The target was a cold-shock protein from Streptomyces, a member of a family of small proteins that bind single-stranded nucleic acids.

Target sequence: MPNGIVKWFDSGRGVGVIAQDGAGREVVAYWSAIQGDQDRRLIEGERVLFNVTQDAAGIRADNIHRLPAG

The starting binder was a nanobody (VHH) of 125 residues: QVQLVESGGGSVQAGGSLRLSCAASGSLSSLRTLGWFRQAPGKEREGVAALLVVAGVTYYADSVKGRFTVSLDNAKNTVYLQMNSLKPEDTALYYCAATDRFLKDRLDPSKYDYWGQGTQVTVSA

Predicted starting complex, target first:
Amino acid sequence: MPNGIVKWFDSGRGVGVIAQDGAGREVVAYWSAIQGDQDRRLIEGERVLFNVTQDAAGIRADNIHRLPAG
Amino acid sequence: QVQLVESGGGSVQAGGSLRLSCAASGSLSSLRTLGWFRQAPGKEREGVAALLVVAGVTYYADSVKGRFTVSLDNAKNTVYLQMNSLKPEDTALYYCAATDRFLKDRLDPSKYDYWGQGTQVTVSA
């Protein structure tokens, strides 16, 4: 699974951006794609694992897993 | 490279409406944030409206909320700014701008890479 860092996340609108590690481009992250228990949101600087999905609107992060700090 | 060309500016009386167009040429597939900016004489360029392309999310300056609407027609590679209930204070040179990044600071002109030459909007009392 691709690995990356959350550049920013707008919790009010449920949308953010992840910078992929390596040569990958930035991908949009929707709140609905975030996996886990509660508070489907991301924090700037947080590391995540995800899949990249391409559709007619562009590329997005899917199946997003937040990694523990540190 | 991307080139941006604004059109639709003109003179209207206060309370009137105008729709600005920004036709983009080149590869729009790399653009992620689109914005409208304006500059009145003697003032700094300020952000008016912005749109995140993939997410379809829009942002507006407080001074134009409820009066202006930004939209994108992907088929025509054209960004629109619908301006309703125009005021003399809206008089300015209006610019279309774009970048290949998904911006957090969407109304900050220093974050945009591509700019049009502008179209004049004049609102008389």

The site lay mainly on the target's β-strands, where aromatic Trp8 and Tyr30 and aliphatic Val15, Val17 and Val28 were accompanied by charged Asp10, Asp55 and Arg60. Loops contributed Arg13, Glu26 and Glu44. Residues are numbered sequentially along each chain, not by an antibody scheme.

All structures and binding outcomes described here were computed rather than measured. Each design was made from the current lead, initially the starting nanobody, which could not be placed reliably on the target.

## Design 1: V57Q, T58Y and D100W

Between the starting nanobody and the V57Q/T58Y/D100W variant, the better predicted binder was the starting nanobody. The mutations enlarged two CDR2 side chains and replaced a CDR3 acid with an aromatic ring. Neither molecule had a dependable pose, so contacts could not explain the difference.

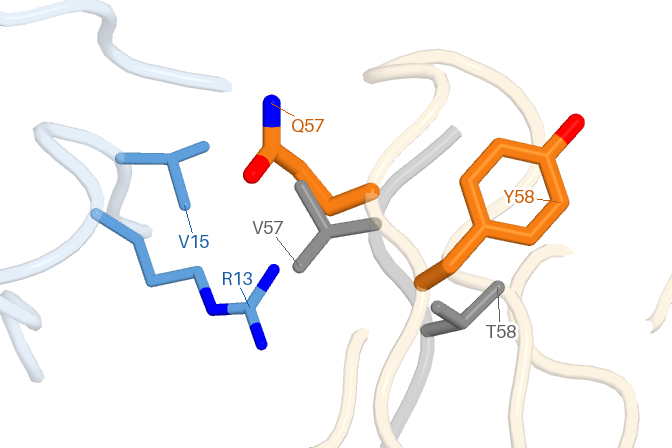
V57Q and T58Y are shown with target Arg13 and Val15, with old side chains in gray, new ones in orange and target residues in blue. Dashes in these pictures mark polar contacts in a single prediction; the text follows the consensus of the predictions, so the two can differ.

## Design 2: S30L, V54A and Y59G

With S30L in CDR1 and V54A and Y59G in CDR2, the binder's modelled hold on the target was weaker. The variant gained hydrophobic bulk in one loop and lost it in the other, but its placement remained uncertain and no single mutation could be blamed.

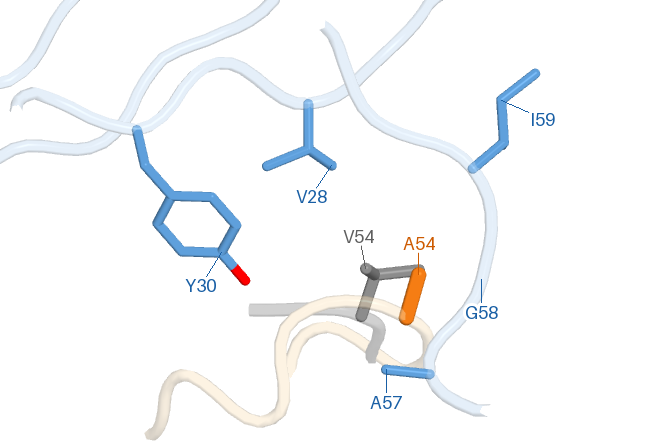
V54A is shown with target Val28, Tyr30, Ala57, Gly58 and Ile59.

## Design 3: V54Y

Predicted affinity improved greatly with V54Y in CDR2, and this design became the current lead. A well-defined pose emerged, in which binder Tyr54 lay against target Val28, Tyr30, Asp55, Ala57, Gly58 and Arg60 and hydrogen-bonded to Asp55 and Arg60. Tyrosine probably suited this mixed patch because it combines a broad ring with a polar hydroxyl, both of which valine lacks.

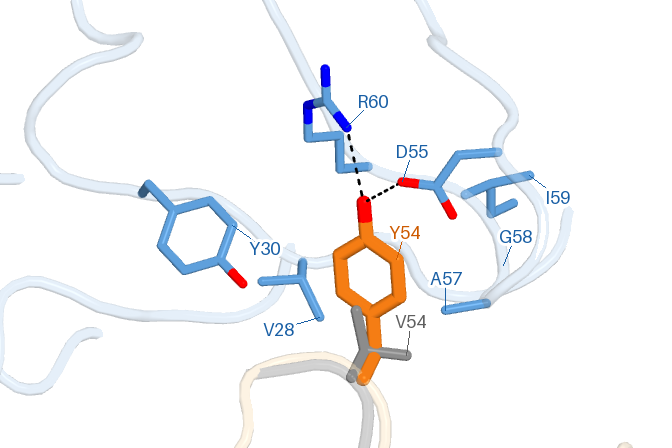
V54Y is shown with target Val28, Tyr30, Asp55, Ala57, Gly58, Ile59 and Arg60.

## Design 4: L103V

Of the current lead and its L103V variant, the lead was predicted to bind far better. Leu103, in the binder's CDR3, only grazed target Trp8, yet the shorter, β-branched valine left no reliable pose. So slight a contact did not explain the loss, and leucine may instead have supported the loop's shape.

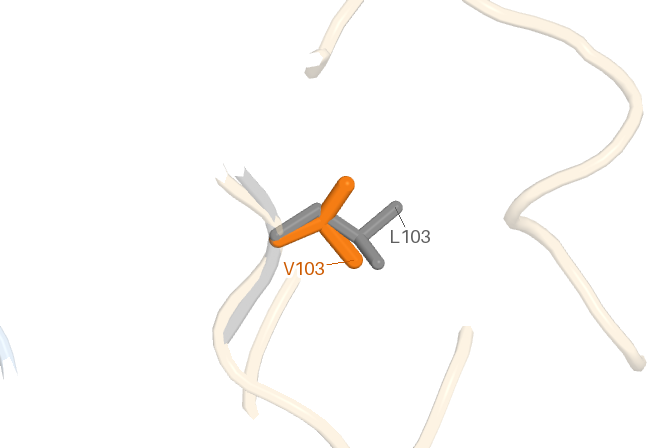
L103V is shown, with no target residue close enough to be drawn.

## Design 5: L52F

In the L52F variant, the computed hold on the target was much weaker. Binder Leu52 in CDR2 had rested against target Trp8, and with phenylalanine the complex was no longer well defined. The larger, rigid ring may have fitted poorly among the neighbouring side chains of this lead.

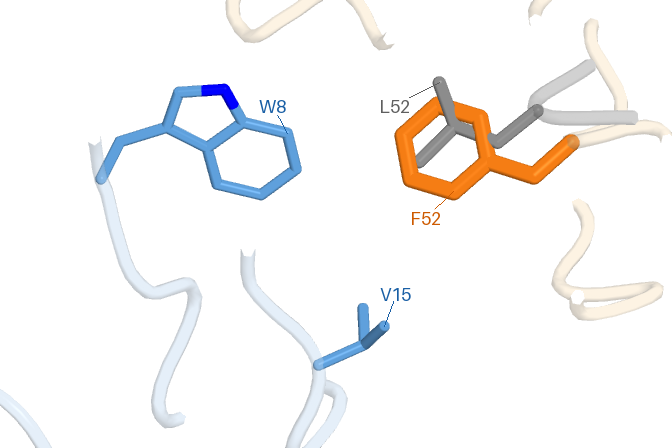
L52F is shown with target Trp8 and Val15.

## Design 6: Y54W, V57A and R106M

Together, Y54W, V57A and R106M lowered predicted affinity relative to the current lead. Binder Trp54 met target Gly58 through packing and a backbone-to-backbone hydrogen bond, but lacked tyrosine's bonds to Asp55 and Arg60. Binder Ala57 gave up valine's packing against target Arg13 for marginal contact with Val15 and Tyr30, while Met106 in CDR3 brushed target Arg13 instead of Trp8 and Asp10.

Elsewhere, binder Ala55 gained contacts with target Val28 and Tyr30, but Leu52 lost its packing on target Trp8, and the backbone hydrogen bonds to target Arg13 and Glu26 disappeared. This suggested a shift of the whole interface, attributable to no single mutation.

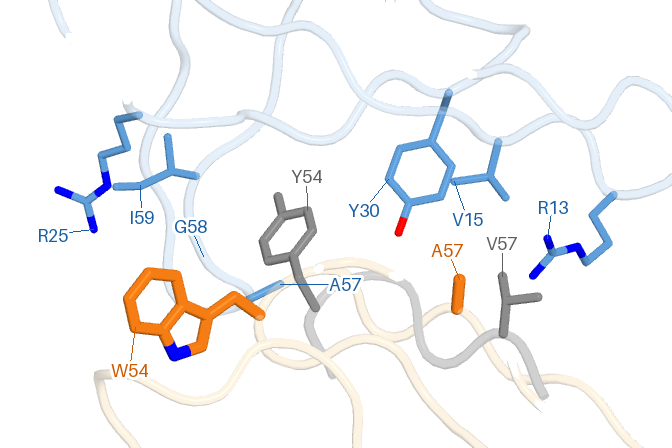
Y54W and V57A are shown with target Arg13, Val15, Arg25, Tyr30, Ala57, Gly58 and Ile59.

## Design 7: R32Y

Compared with the R32Y variant, the current lead was by far the better predicted binder. Arg32 in the binder's CDR1 sat near target Arg25, an apparently unfavourable pairing of positive charges. Tyrosine removed that pairing, yet the nanobody could no longer be placed with confidence, a result the contacts did not explain.

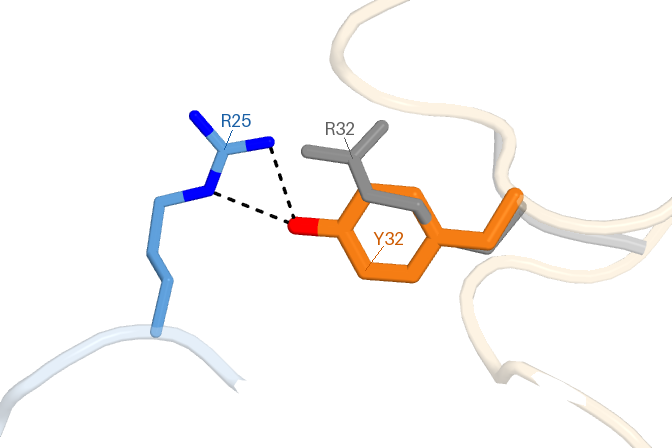
R32Y is shown with target Arg25.

## Design 8: R32K, Y54A and D105E

The variant carrying R32K, Y54A and D105E was expected to hold the target less firmly. Binder Lys32 made no lasting target contact, nor did either acid at CDR3 position 105. Ala54 only skimmed target Val28, Tyr30 and Ala57, without tyrosine's hydrogen bonds. Loss of the ring and hydroxyl was a plausible cause, although this design did not isolate it.

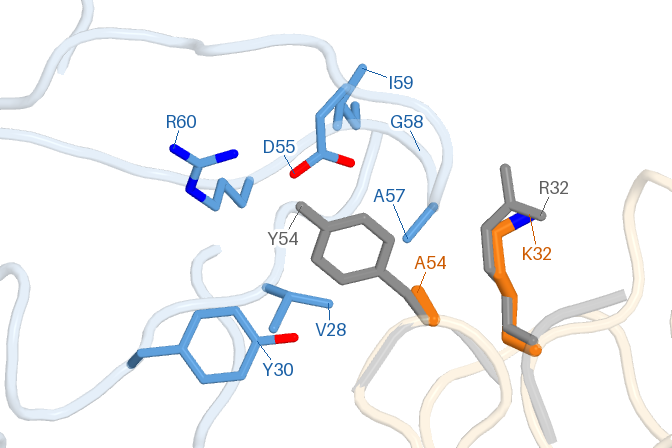
Y54A and R32K are shown with target Val28, Tyr30, Asp55, Ala57, Gly58, Ile59 and Arg60.

## Design 9: R106L

Computed affinity declined with R106L. Binder Arg106 had lightly touched target Trp8 and Asp10, whereas leucine made no persistent contact. Binder Ala55 gained contacts with target Val28 and Tyr30, and Arg32 no longer sat near target Arg25, but Tyr54 lost its packing on target Val28 and its hydrogen bond to Asp55. A long cation suits aromatic and acidic neighbours, so arginine may have helped orient the nanobody.

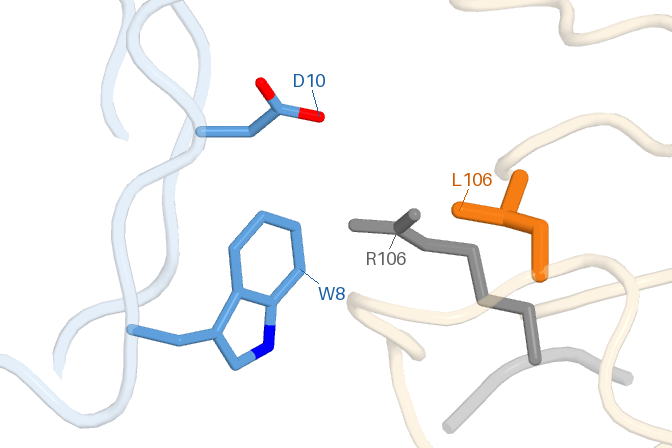
R106L is shown with target Trp8 and Asp10.

## Design 10: L103A

Between the current lead and the L103A variant, the predictions favoured the lead. Trimming binder Leu103, with its glancing contact on target Trp8, again left the pose uncertain. That both smaller residues fared worse was consistent with a role for leucine in supporting CDR3.

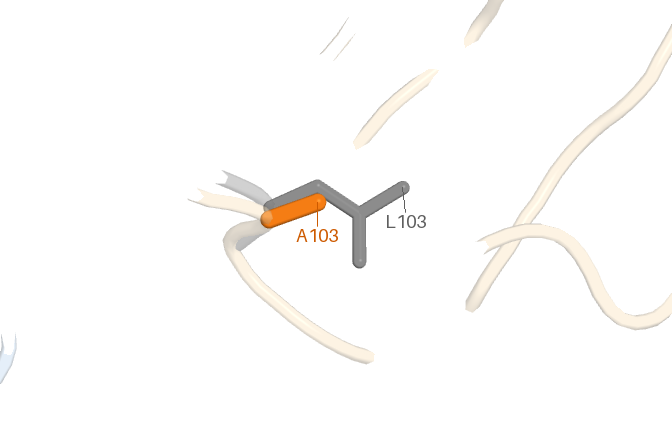
L103A is shown, with no target residue near enough to be drawn.

## Design 11: F102Y

With F102Y in CDR3, the binder's predicted hold was stronger, and the mutation joined V54Y in the current lead. Like phenylalanine, Tyr102 lay against target Val17, Glu26 and Val28 and made backbone hydrogen bonds with Trp8 and Glu26. The unchanged contacts did not account for the gain, though a hydroxyl may have suited this partly polar patch.

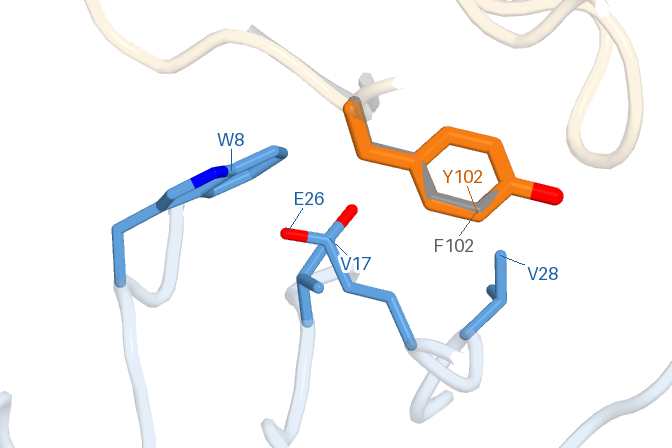
F102Y is shown with target Trp8, Val17, Glu26 and Val28.

## Design 12: T33F, L52F and A55F

The combination of T33F, L52F and A55F improved modelled affinity, and all three mutations were carried forward. In CDR1, Phe33 reached target Trp8, where threonine had made no stable contact. In CDR2, Phe52 kept target Trp8 and added Val15 and Val28, while Phe55 extended alanine's contact with target Tyr30 to Val15, Val28 and Ala29. Binder Tyr54 lost its packing on target Tyr30, and Tyr102 its backbone hydrogen bond to target Glu26.

Fuller coverage of the hydrophobic strands probably outweighed those losses. Because L52F alone had been strongly unfavourable in an earlier lead, its effect appeared to depend on the surrounding residues.

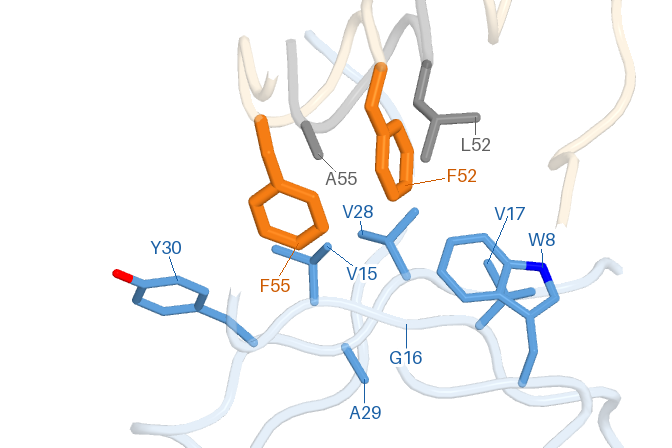
A55F and L52F are shown with target Trp8, Val15, Gly16, Val17, Val28, Ala29 and Tyr30.

## Design 13: Y102H

Of the current lead and the Y102H variant, the lead was expected to bind much better. Binder Tyr102 had covered target Val17, Glu26 and Val28, whereas histidine yielded no trustworthy pose. Since phenylalanine and tyrosine both supported this packing, the smaller, more polar imidazole was probably a poor partner for the valines.

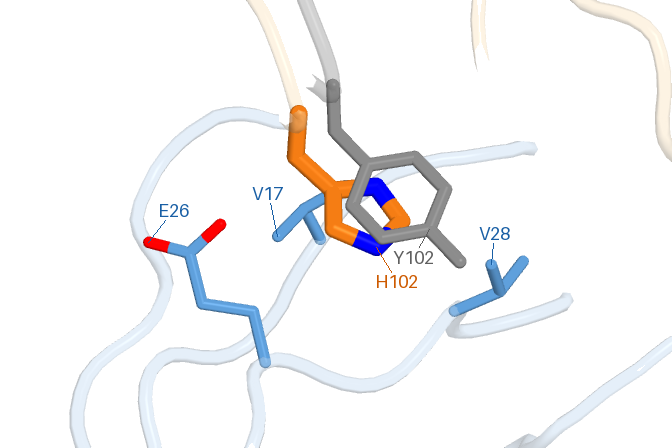
Y102H is shown with target Val17, Glu26 and Val28.

## Design 14: F55V

In the F55V variant, the modelled hold on the target was far weaker. Binder Val55 still met target Val15 and Tyr30 but no longer reached Val28 or Ala29. Its neighbour Tyr54 regained target Tyr30 while losing both its packing and its hydrogen bond with Arg60. The ring at position 55 therefore seemed both to cover the strands and to position Tyr54.

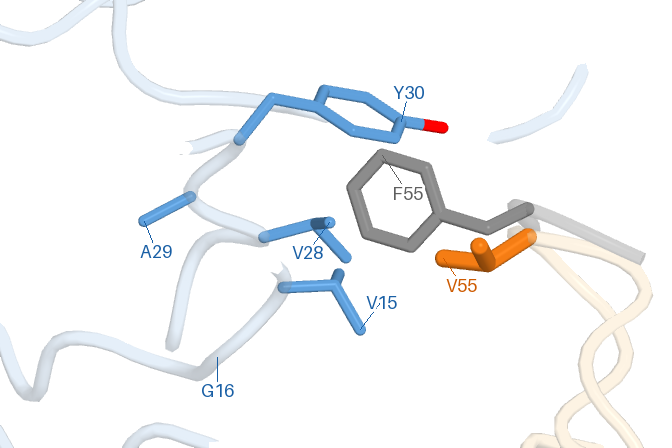
F55V is shown with target Val15, Gly16, Val28, Ala29 and Tyr30.

## Design 15: Y54L

Predicted affinity fell sharply with Y54L. Binder Tyr54 had spanned target Val28, Asp55, Ala57, Gly58 and Arg60, and without it no dependable pose remained. Leucine has neither a flat ring nor a side-chain group able to hydrogen-bond to Asp55 and Arg60, suggesting that hydrophobicity alone was insufficient here.

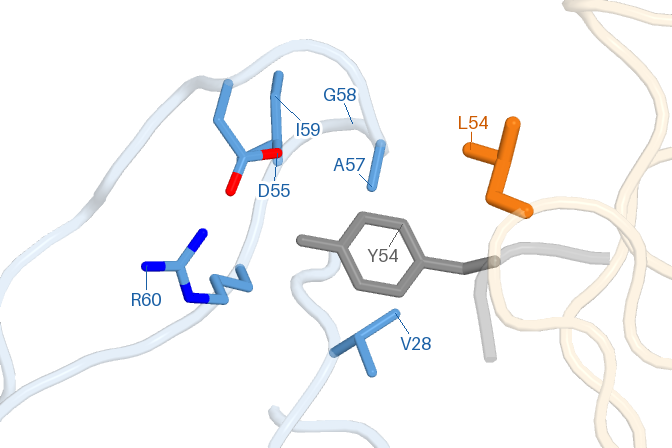
Y54L is shown with target Val28, Asp55, Ala57, Gly58, Ile59 and Arg60.

## Design 16: D105E

Between the current lead and the D105E variant, neither was clearly the better predicted binder, and the lead was retained. Neither aspartate nor glutamate at binder position 105 engaged the target consistently, so lengthening the side chain while keeping its charge probably disturbed little.

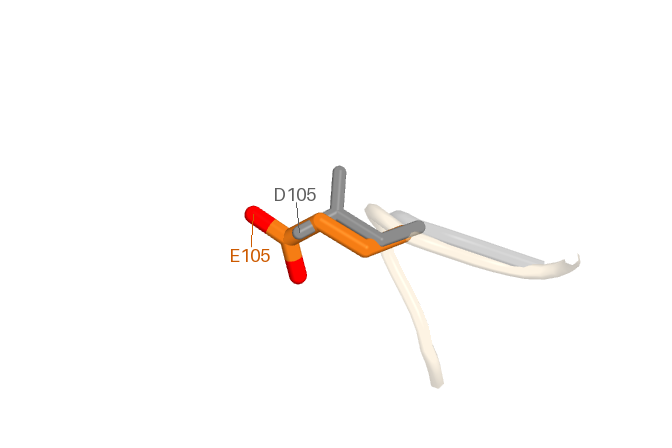
D105E is shown, with no target residue close enough to be drawn.

## Design 17: F52W, Y54W and L103Y

With F52W, Y54W and L103Y, the binder's computed hold was much weaker. In the lead, Phe52 covered target Trp8, Val15 and Val28, Tyr54 bonded to target Asp55 and Arg60, and Leu103 grazed target Trp8. Enlarging all three left the placement unresolved, perhaps through crowding, although their separate effects could not be distinguished.

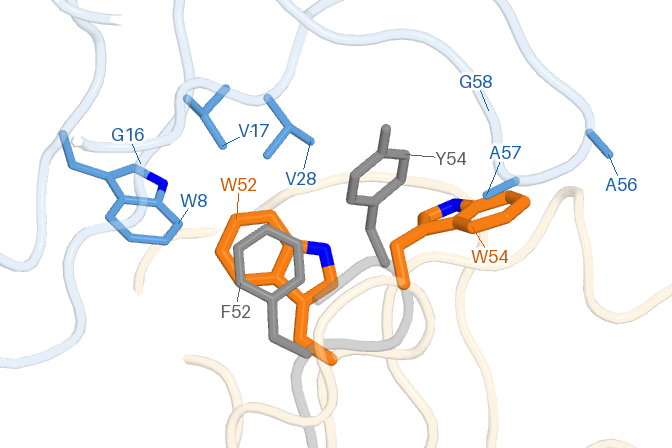
Y54W and F52W are shown with target Trp8, Gly16, Val17, Val28, Ala56, Ala57 and Gly58.

## The resulting interface

The best design overall was design 12, which carried T33F, L52F, V54Y, A55F and F102Y and was predicted to bind far better than the starting nanobody, with a confidently modelled interface.

Final sequence: QVQLVESGGGSVQAGGSLRLSCAASGSLSSLRFLGWFRQAPGKEREGVAALFVYFGVTYYADSVKGRFTVSLDNAKNTVYLQMNSLKPEDTALYYCAATDRYLKDRLDPSKYDYWGQGTQVTVSA

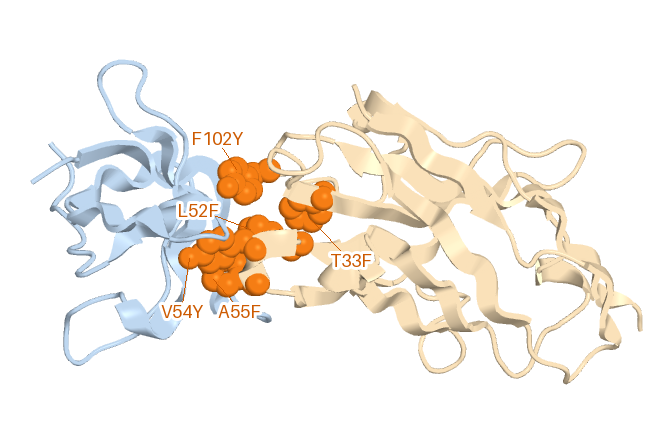
The whole final complex is shown with the target in pale blue, the binder in pale orange and the side chains that differ from the start as orange spheres.

The predictions favoured aromatic side chains laid across the target's hydrophobic strands. Binder position 54 was best served by tyrosine, which combined packing with hydrogen bonds to target Asp55 and Arg60. Phenylalanines at 33, 52 and 55 were favoured as a set, covering target Trp8, Val15, Val28 and Tyr30, with the clearest individual evidence at 55. At position 102, over target Val17 and Val28, tyrosine was preferred to phenylalanine and strongly preferred to histidine.

Around this core, binder Val57, Thr58 and Tyr59 engaged target Arg13, and Tyr59 hydrogen-bonded to target Asp10. The long cationic side chains of binder Lys104 and Arg106 lay against target Trp8, with Lys104 also forming a salt bridge to target Glu44.

The predictions disfavoured aliphatic residues at binder position 54, valine at 55, phenylalanine at 52 introduced alone, and every tested combination that added tryptophan. They also favoured keeping binder Arg32, Leu103 and Arg106, whose replacement was costly even when their direct contacts appeared slight or unfavourable.